Engineer: The target is a DUF4219 domain-containing protein from Heracleum sosnowskyi.

Target sequence: MGQKDYGVKVPVLDKDNYFHWKVKMRLHLMSMDEGYVDCIDHGPHIPMKPNTSIAQAPAGTPGSIPKLSSEWTPEDIIAIHKDKKTMNILFNGLDSNMFGNVIDCSTTKEVWDTVQTLCERTEQVRETKI

Starting nanobody, numbered sequentially along the chain: QVQLVESGGGLVQPGGSLRLSCVDSRSLISLFRVNWYRQAPGKERELVAALLNFGRTSYADSVKGRFTISRDNAKNTVYLQMRDLKPEDTAVYYCNLEIPYTGEIDPWGQGTQVTVSS

Predicted structure:
Amino acid sequence: MGQKDYGVKVPVLDKDNYFHWKVKMRLHLMSMDEGYVDCIDHGPHIPMKPNTSIAQAPAGTPGSIPKLSSEWTPEDIIAIHKDKKTMNILFNGLDSNMFGNVIDCSTTKEVWDTVQTLCERTEQVRETKI
Amino acid sequence: QVQLVESGGGLVQPGGSLRLSCVDSRSLISLFRVNWYRQAPGKERELVAALLNFGRTSYADSVKGRFTISRDNAKNTVYLQMRDLKPEDTAVYYCNLEIPYTGEIDPWGQGTQVTVSS
Repeated sequence: MGQKDYGVKVPVLDKDNYFHWKVKMRLHLMSMDEGYVDCIDHGPHIPMKPNTSIAQAPAGTPGSIPKLSSEWTPEDIIAIHKDKKTMNILFNGLDSNMFGNVIDCSTTKEVWDTVQTLCERTEQVRETKI
Repeated sequence: QVQLVESGGGLVQPGGSLRLSCVDSRSLISLFRVNWYRQAPGKERELVAALLNFGRTSYADSVKGRFTISRDNAKNTVYLQMRDLKPEDTAVYYCNLEIPYTGEIDPWGQGTQVTVSS
């Protein structure tokens, strides 16, 4: 069995290419595995369990709640690793300045949203400068 | 069913050193931020040190320059190296993972007692 073709370059963010970069990065993630794009769209997989207090709770009480990390199964841990893998892919596509702005982010969606906010703000400033 | 196990505490004289360990058999220490807390009798639990993203660290003012947090991923262990210990460092020390999904911390372990007395 040959190695997977991981020689395809991750799209690299540059000061003038954010809107092209976000489209290319999204396509890159879509081409890998279904769950990678979910990390930027919906956030990380959150392991869930039945809410055992629901039987006597008011209407509208959620039927499932997040697991404590002590309750995570091996399958839950694999899904959580997907968010961390996606975050690594994004980091590899950032320049040094943007990396410094997202270094403290905890999830892929946080990274994605921060890059969007900063890049769209910068583009607006550039477009209004004379 | 404690997921993180603290160890390495003991009785030490002022000026002494101890190294605390926080071991997680599930290999989650490498994925999330790790915090060390301490709780002295009759006091609230306080954050002492944090291992942040990319090897960065943060410390409470009371321990800066004396405590060092580090990680050995091969052993699934985070350490708290404590030097120049003082009587006010006497406490039960706890470690925990900072999980971004819930806003609640997993149940505390038993901790490890550190006692500094002359």

Analyst: All structures and effects on binding here are computed predictions, not measurements.

Engineer: What does L52T/N53Y/R56N do in the binder's CDR2?

Analyst: Predicted binding is improved, and this mutant becomes the running best. T52 gains a hydrogen bond to the target's I103 backbone, where leucine had no steady contact. Y53 trades asparagine's bonds to the target's I103 and C105 backbone for packing against helical K84, M87 and N88, with hydrogen bonds to N88 and the K84 backbone. N56 stays against target I103 and replaces a salt bridge to D104 with a hydrogen bond. The tyrosine's reach may help, but no change is tested alone.

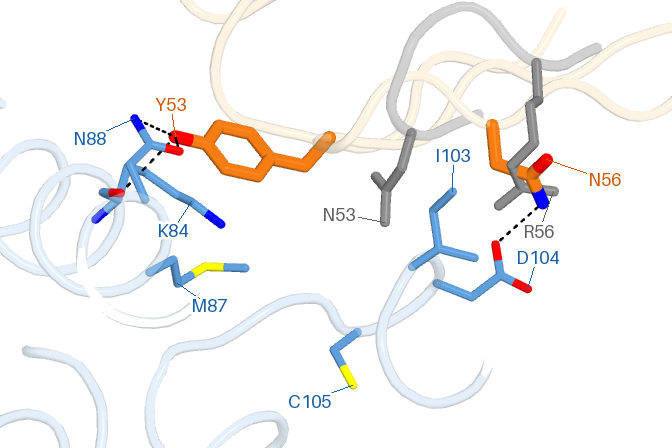
N53Y and R56N near target K84, M87, N88, I103 and D104, with old side chains gray, new ones orange and target residues blue. Here and below, any dashes link polar atoms that lie close in one sampled model; the text goes by what most predictions agree on, which may be fewer bonds.

Engineer: And F54L, in the same loop?

Analyst: It is computed to be strongly unfavorable. The binder's F54 rests against a hydrophobic patch formed by the target's M87, F91 and I103. With leucine, no reliable binding pose emerges. Being nonpolar is apparently not enough here, and the patch may need the ring's broad, flat face.

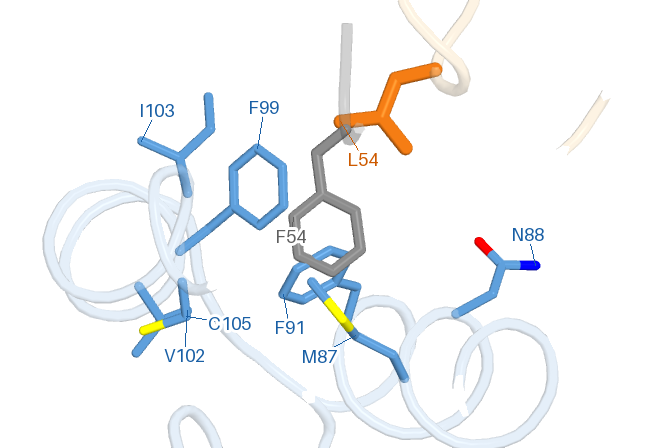
F54L beside target M87, F91 and I103.

Engineer: What about T52N?

Analyst: This mutant is expected to be a weaker binder. The binder's T52 hydrogen-bonds to the target's I103 backbone, and the asparagine version cannot be placed with confidence. Both side chains are polar, so threonine's shorter, branched shape may be what suits this spot.

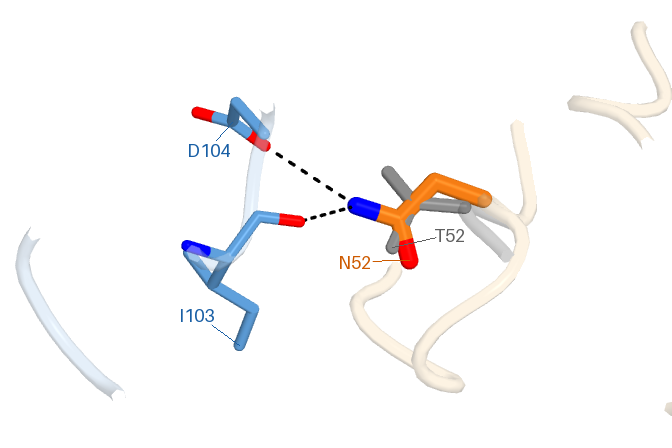
T52N beside target I103 and D104.

Engineer: How does S58K fare, further along CDR2?

Analyst: Predicted binding is improved, so K58 joins the running best. Serine makes no lasting contact with the target, whereas the long, positively charged lysine forms a salt bridge with the target's D104. With no other contact changing, that charge pairing is the likely reason.

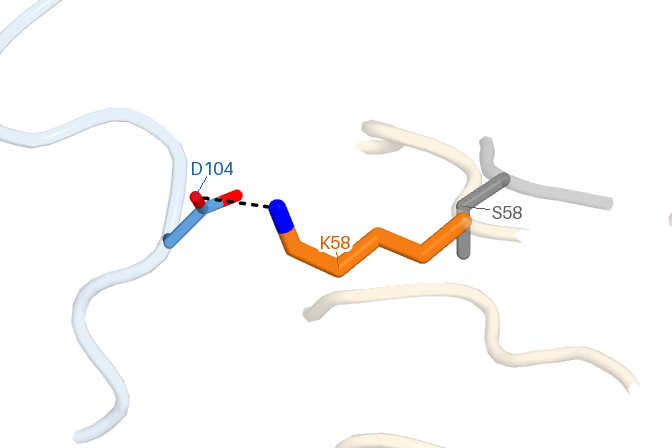
S58K with target D104.

Engineer: What happens with Y53N/E98D/T102L, spanning CDR2 and CDR3?

Analyst: Predicted binding is sharply reduced. In the running best, the binder's Y53 lies against target K84, M87 and N88, while its E98 has no steady partner and its T102 only grazes target P66. The mutant has no dependable pose. Losing the tyrosine is a plausible cause, though the other changes could contribute.

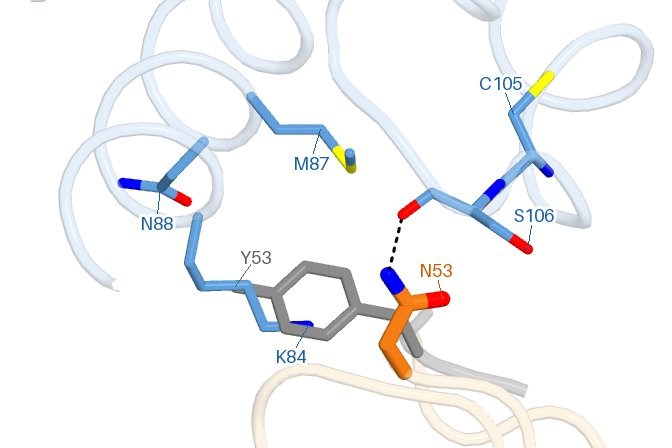
Y53N near target K84, M87 and N88.

Engineer: And D106G alone, in CDR3?

Analyst: It is computed to be highly unfavorable. The binder's D106 sits against the target's S69 and hydrogen-bonds to both its side chain and its backbone. Glycine has no carboxylate to accept such bonds and can also loosen a loop. Either effect might explain why the modelled complex becomes uncertain.

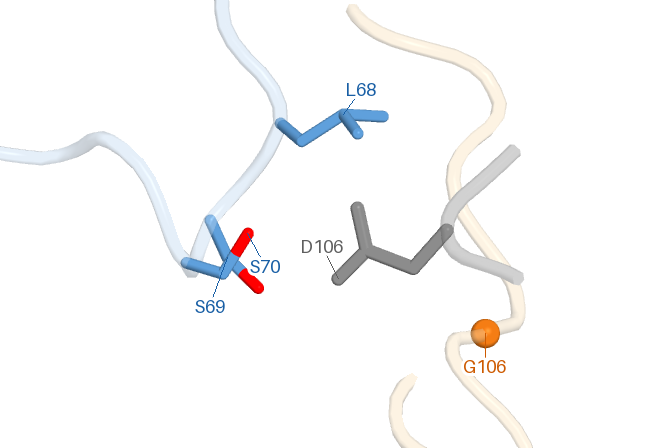
D106G beside target L68, S69 and S70.

Engineer: What does I99L/T102F do in that loop?

Analyst: The mutant is expected to be a much weaker binder. L99 touches the target's W72 just as isoleucine does, and F102 packs against target I46 and P66, where threonine only brushes P66. The binder's D106 loses its packing on target S69, but the contacts don't explain so large a drop.

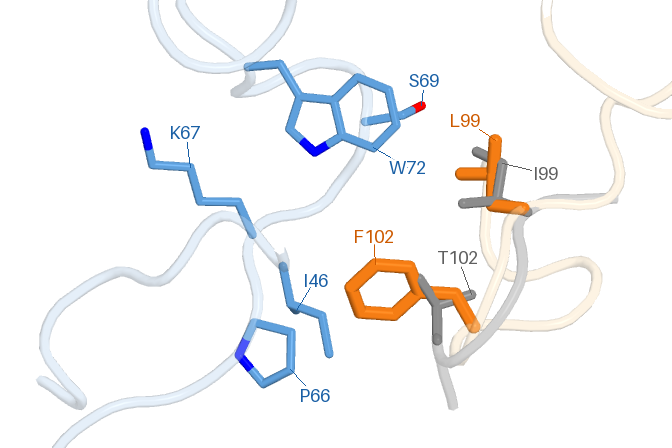
I99L and T102F near target I46, P66, S69 and W72.

Engineer: How about K58N/D106N/P107T?

Analyst: Predicted binding is greatly reduced, and the binder's placement is unresolved. Neutral N58 cannot keep lysine's salt bridge to the target's D104. N106 removes the charge from the side chain that bonds to target S69, while the binder's P107 has no steady contact to lose here. The loss fits the single changes at 58 and 106, but cannot be divided among the three.

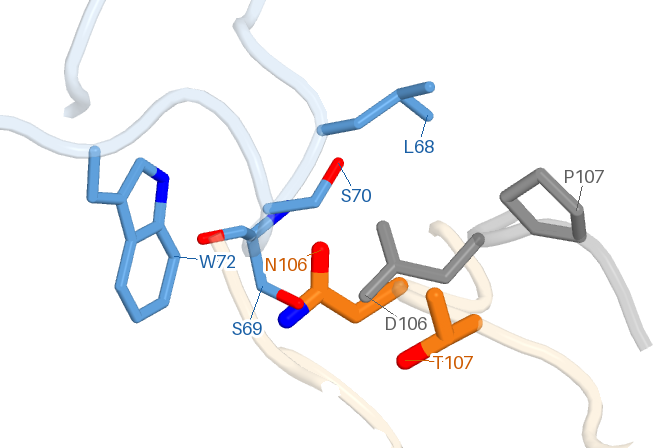
D106N and P107T laid onto the earlier design's pose, near target L68, S69, S70 and W72.

Engineer: What about Y101W/T102W in CDR3?

Analyst: This pair is computed to be favorable and is carried into the running best. The binder's Y101 touches the target's P44 and I46. W101 keeps those contacts and extends to P47, P66, W72 and I80, while W102 rests on target P66, which threonine hardly reaches. Broad indole rings plausibly suit this proline-rich, nonpolar surface. Most new contacts belong to W101, but neither change is tested separately.

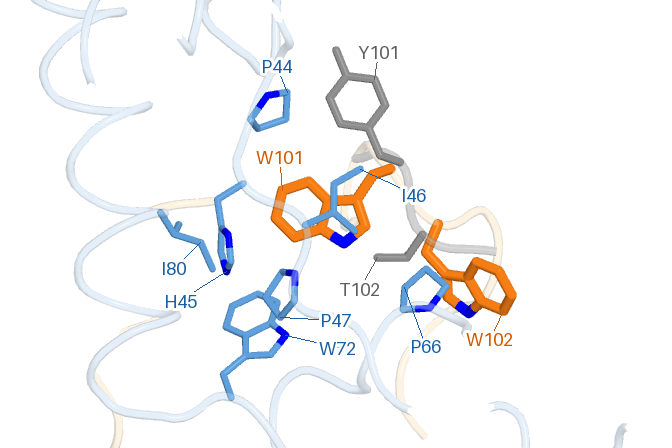
Y101W and T102W among target P44, I46, P47, P66, W72 and I80.

Engineer: And R26N/F54D, in CDR1 and CDR2?

Analyst: Predicted binding is reduced by a wide margin, with no trustworthy pose. The binder's R26 now hydrogen-bonds to the target's W72 backbone, which the shorter asparagine may not reach. D54 puts a charge in place of the ring that covers target M87, F91 and I103. Burying a carboxylate there would probably be costly, though this mutant doesn't isolate that effect.

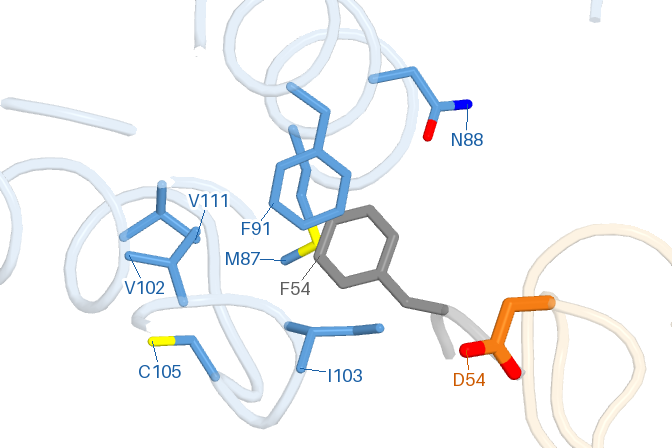
F54D beside target M87, F91 and I103.

Engineer: What comes of F32I/F54L/W102L?

Analyst: A far weaker binder is expected. Each change replaces an aromatic ring with a smaller aliphatic group: the binder's F32 in CDR1 lies against target W72 and I80, its F54 against M87, F91 and I103, and its W102 against P66. No convincing complex results. Since F54L is strongly unfavorable by itself, this says little about the other two.

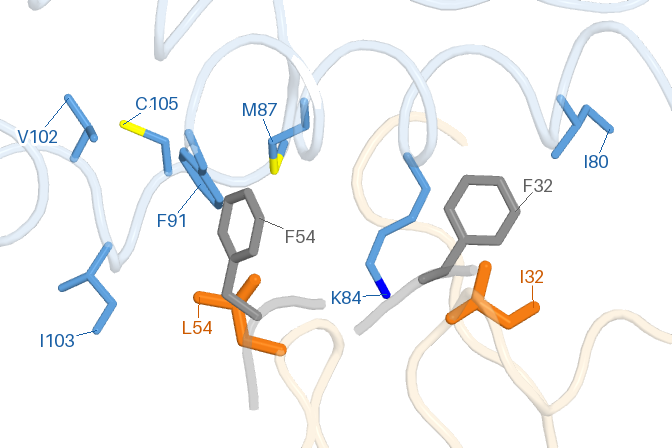
F32I and F54L near target I80, M87, F91 and I103.

Engineer: Suppose F54 stays, with F32I/N56F/I99V?

Analyst: That is computed to be very unfavorable, and the pose is again uncertain. I32 and V99 shrink two binder side chains that meet the target's W72. F56 cannot make asparagine's hydrogen bond to target D104. Thinner packing, the missing bond or both could be responsible.

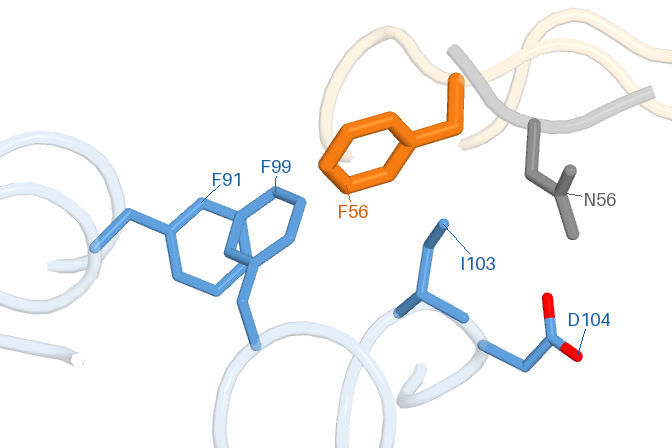
N56F near target F91, F99, I103 and D104.

Engineer: What does L28M/L31P/F32M do to CDR1?

Analyst: Predicted binding is heavily reduced. The binder's L28 and F32 both contact the target's W72, and its L31 lies against target H81 and K84, with a backbone hydrogen bond to K84. The mutant yields no firm pose to inspect. Proline may reshape the loop, and flexible methionines may fit less snugly, but these are inferences.

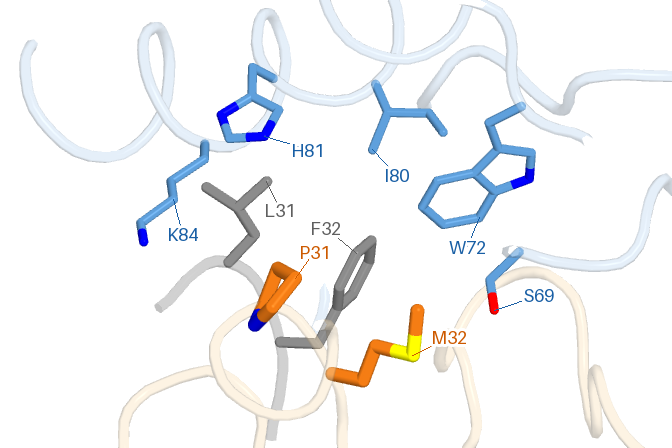
L31P and F32M near target W72, I80, H81 and K84.

Engineer: And R26V/N56L?

Analyst: This is expected to be a considerably weaker binder. V26 loses arginine's hydrogen bond to the target's W72 backbone and finds no steady contact instead. L56 touches target D104, but lacks asparagine's hydrogen bond to it and its packing on I103. Both changes put nonpolar groups where polar ones had partners, which probably accounts for the loss.

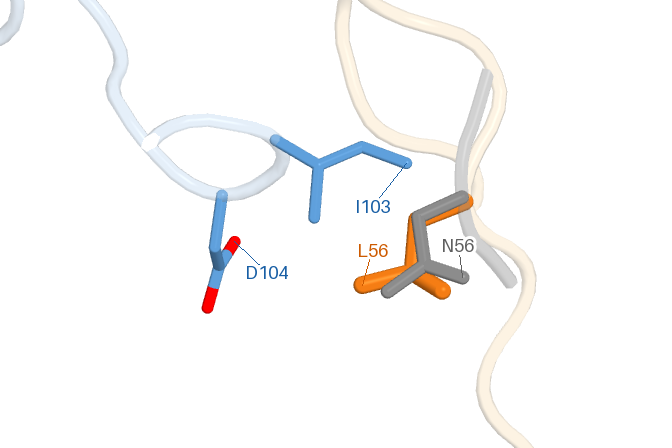
N56L beside target I103 and D104.

Engineer: How does Y53N/W102T turn out?

Analyst: Restoring these two starting residues is computed to be strongly unfavorable. N53 hydrogen-bonds through its backbone to the target's K84, but loses tyrosine's packing on K84, M87 and N88 and its bond to N88. T102 still touches target P66. Nearby, the binder's F54 loses contact with target I103, and S30 replaces L31 in bonding to target K84. This again suggests Y53 matters, although W102T may share the cost.

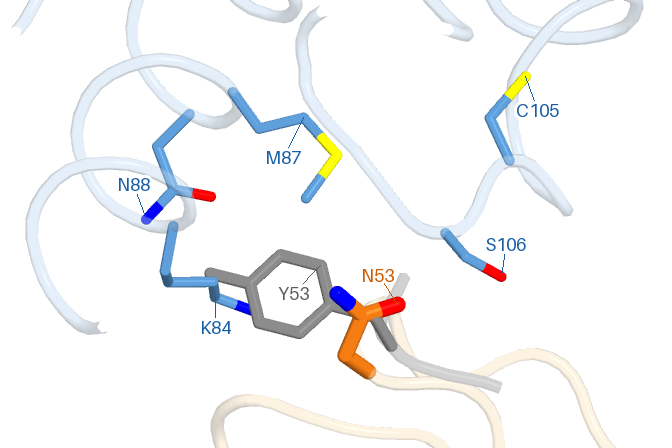
Y53N near target K84, M87 and N88.

Engineer: Which design is best overall?

Analyst: The one carrying L52T/N53Y/R56N/S58K/Y101W/T102W. It is expected to be a much stronger binder than the start, though its predicted interface is only moderately confident.

Final sequence: QVQLVESGGGLVQPGGSLRLSCVDSRSLISLFRVNWYRQAPGKERELVAALTYFGNTKYADSVKGRFTISRDNAKNTVYLQMRDLKPEDTAVYYCNLEIPWWGEIDPWGQGTQVTVSS

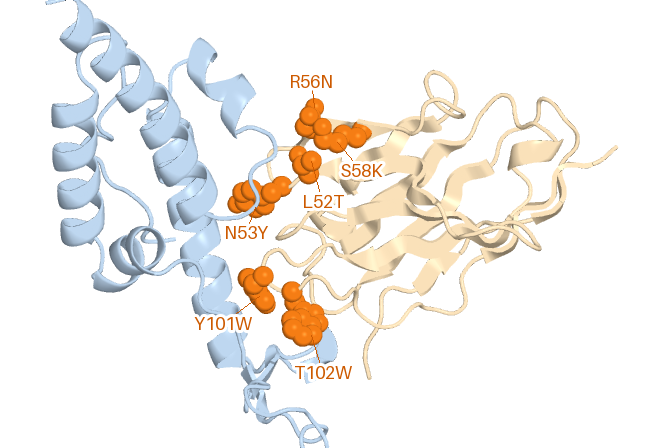
The whole final complex, with the target pale blue, the binder pale orange and side chains that differ from the start as orange spheres.

Engineer: So what does this target want from a binder?

Analyst: The predictions favor aromatic rings on its nonpolar patches and matched polar groups around them. In CDR2, that means F54 over target M87, F91 and I103, and Y53 along the helix at K84 and N88. Around target D104, they favor a compact T52, a hydrogen-bonding N56 and a positively charged K58. In CDR3, they favor W101 and W102 on the surface around target I46 and P66, with D106 bonding to target S69. The binder's R26, L28, F32 and I99 gather around target W72, and its L31 meets H81 and K84.

Single changes support F54, T52, K58 and D106 most directly, while the rest depends on combined changes and modelled contacts. The predictions disfavor shrinking the aromatic side chains, removing the polar partners of target D104 and S69, and assuming that a similar residue will do, as leucine for F54 and asparagine for T52 illustrate.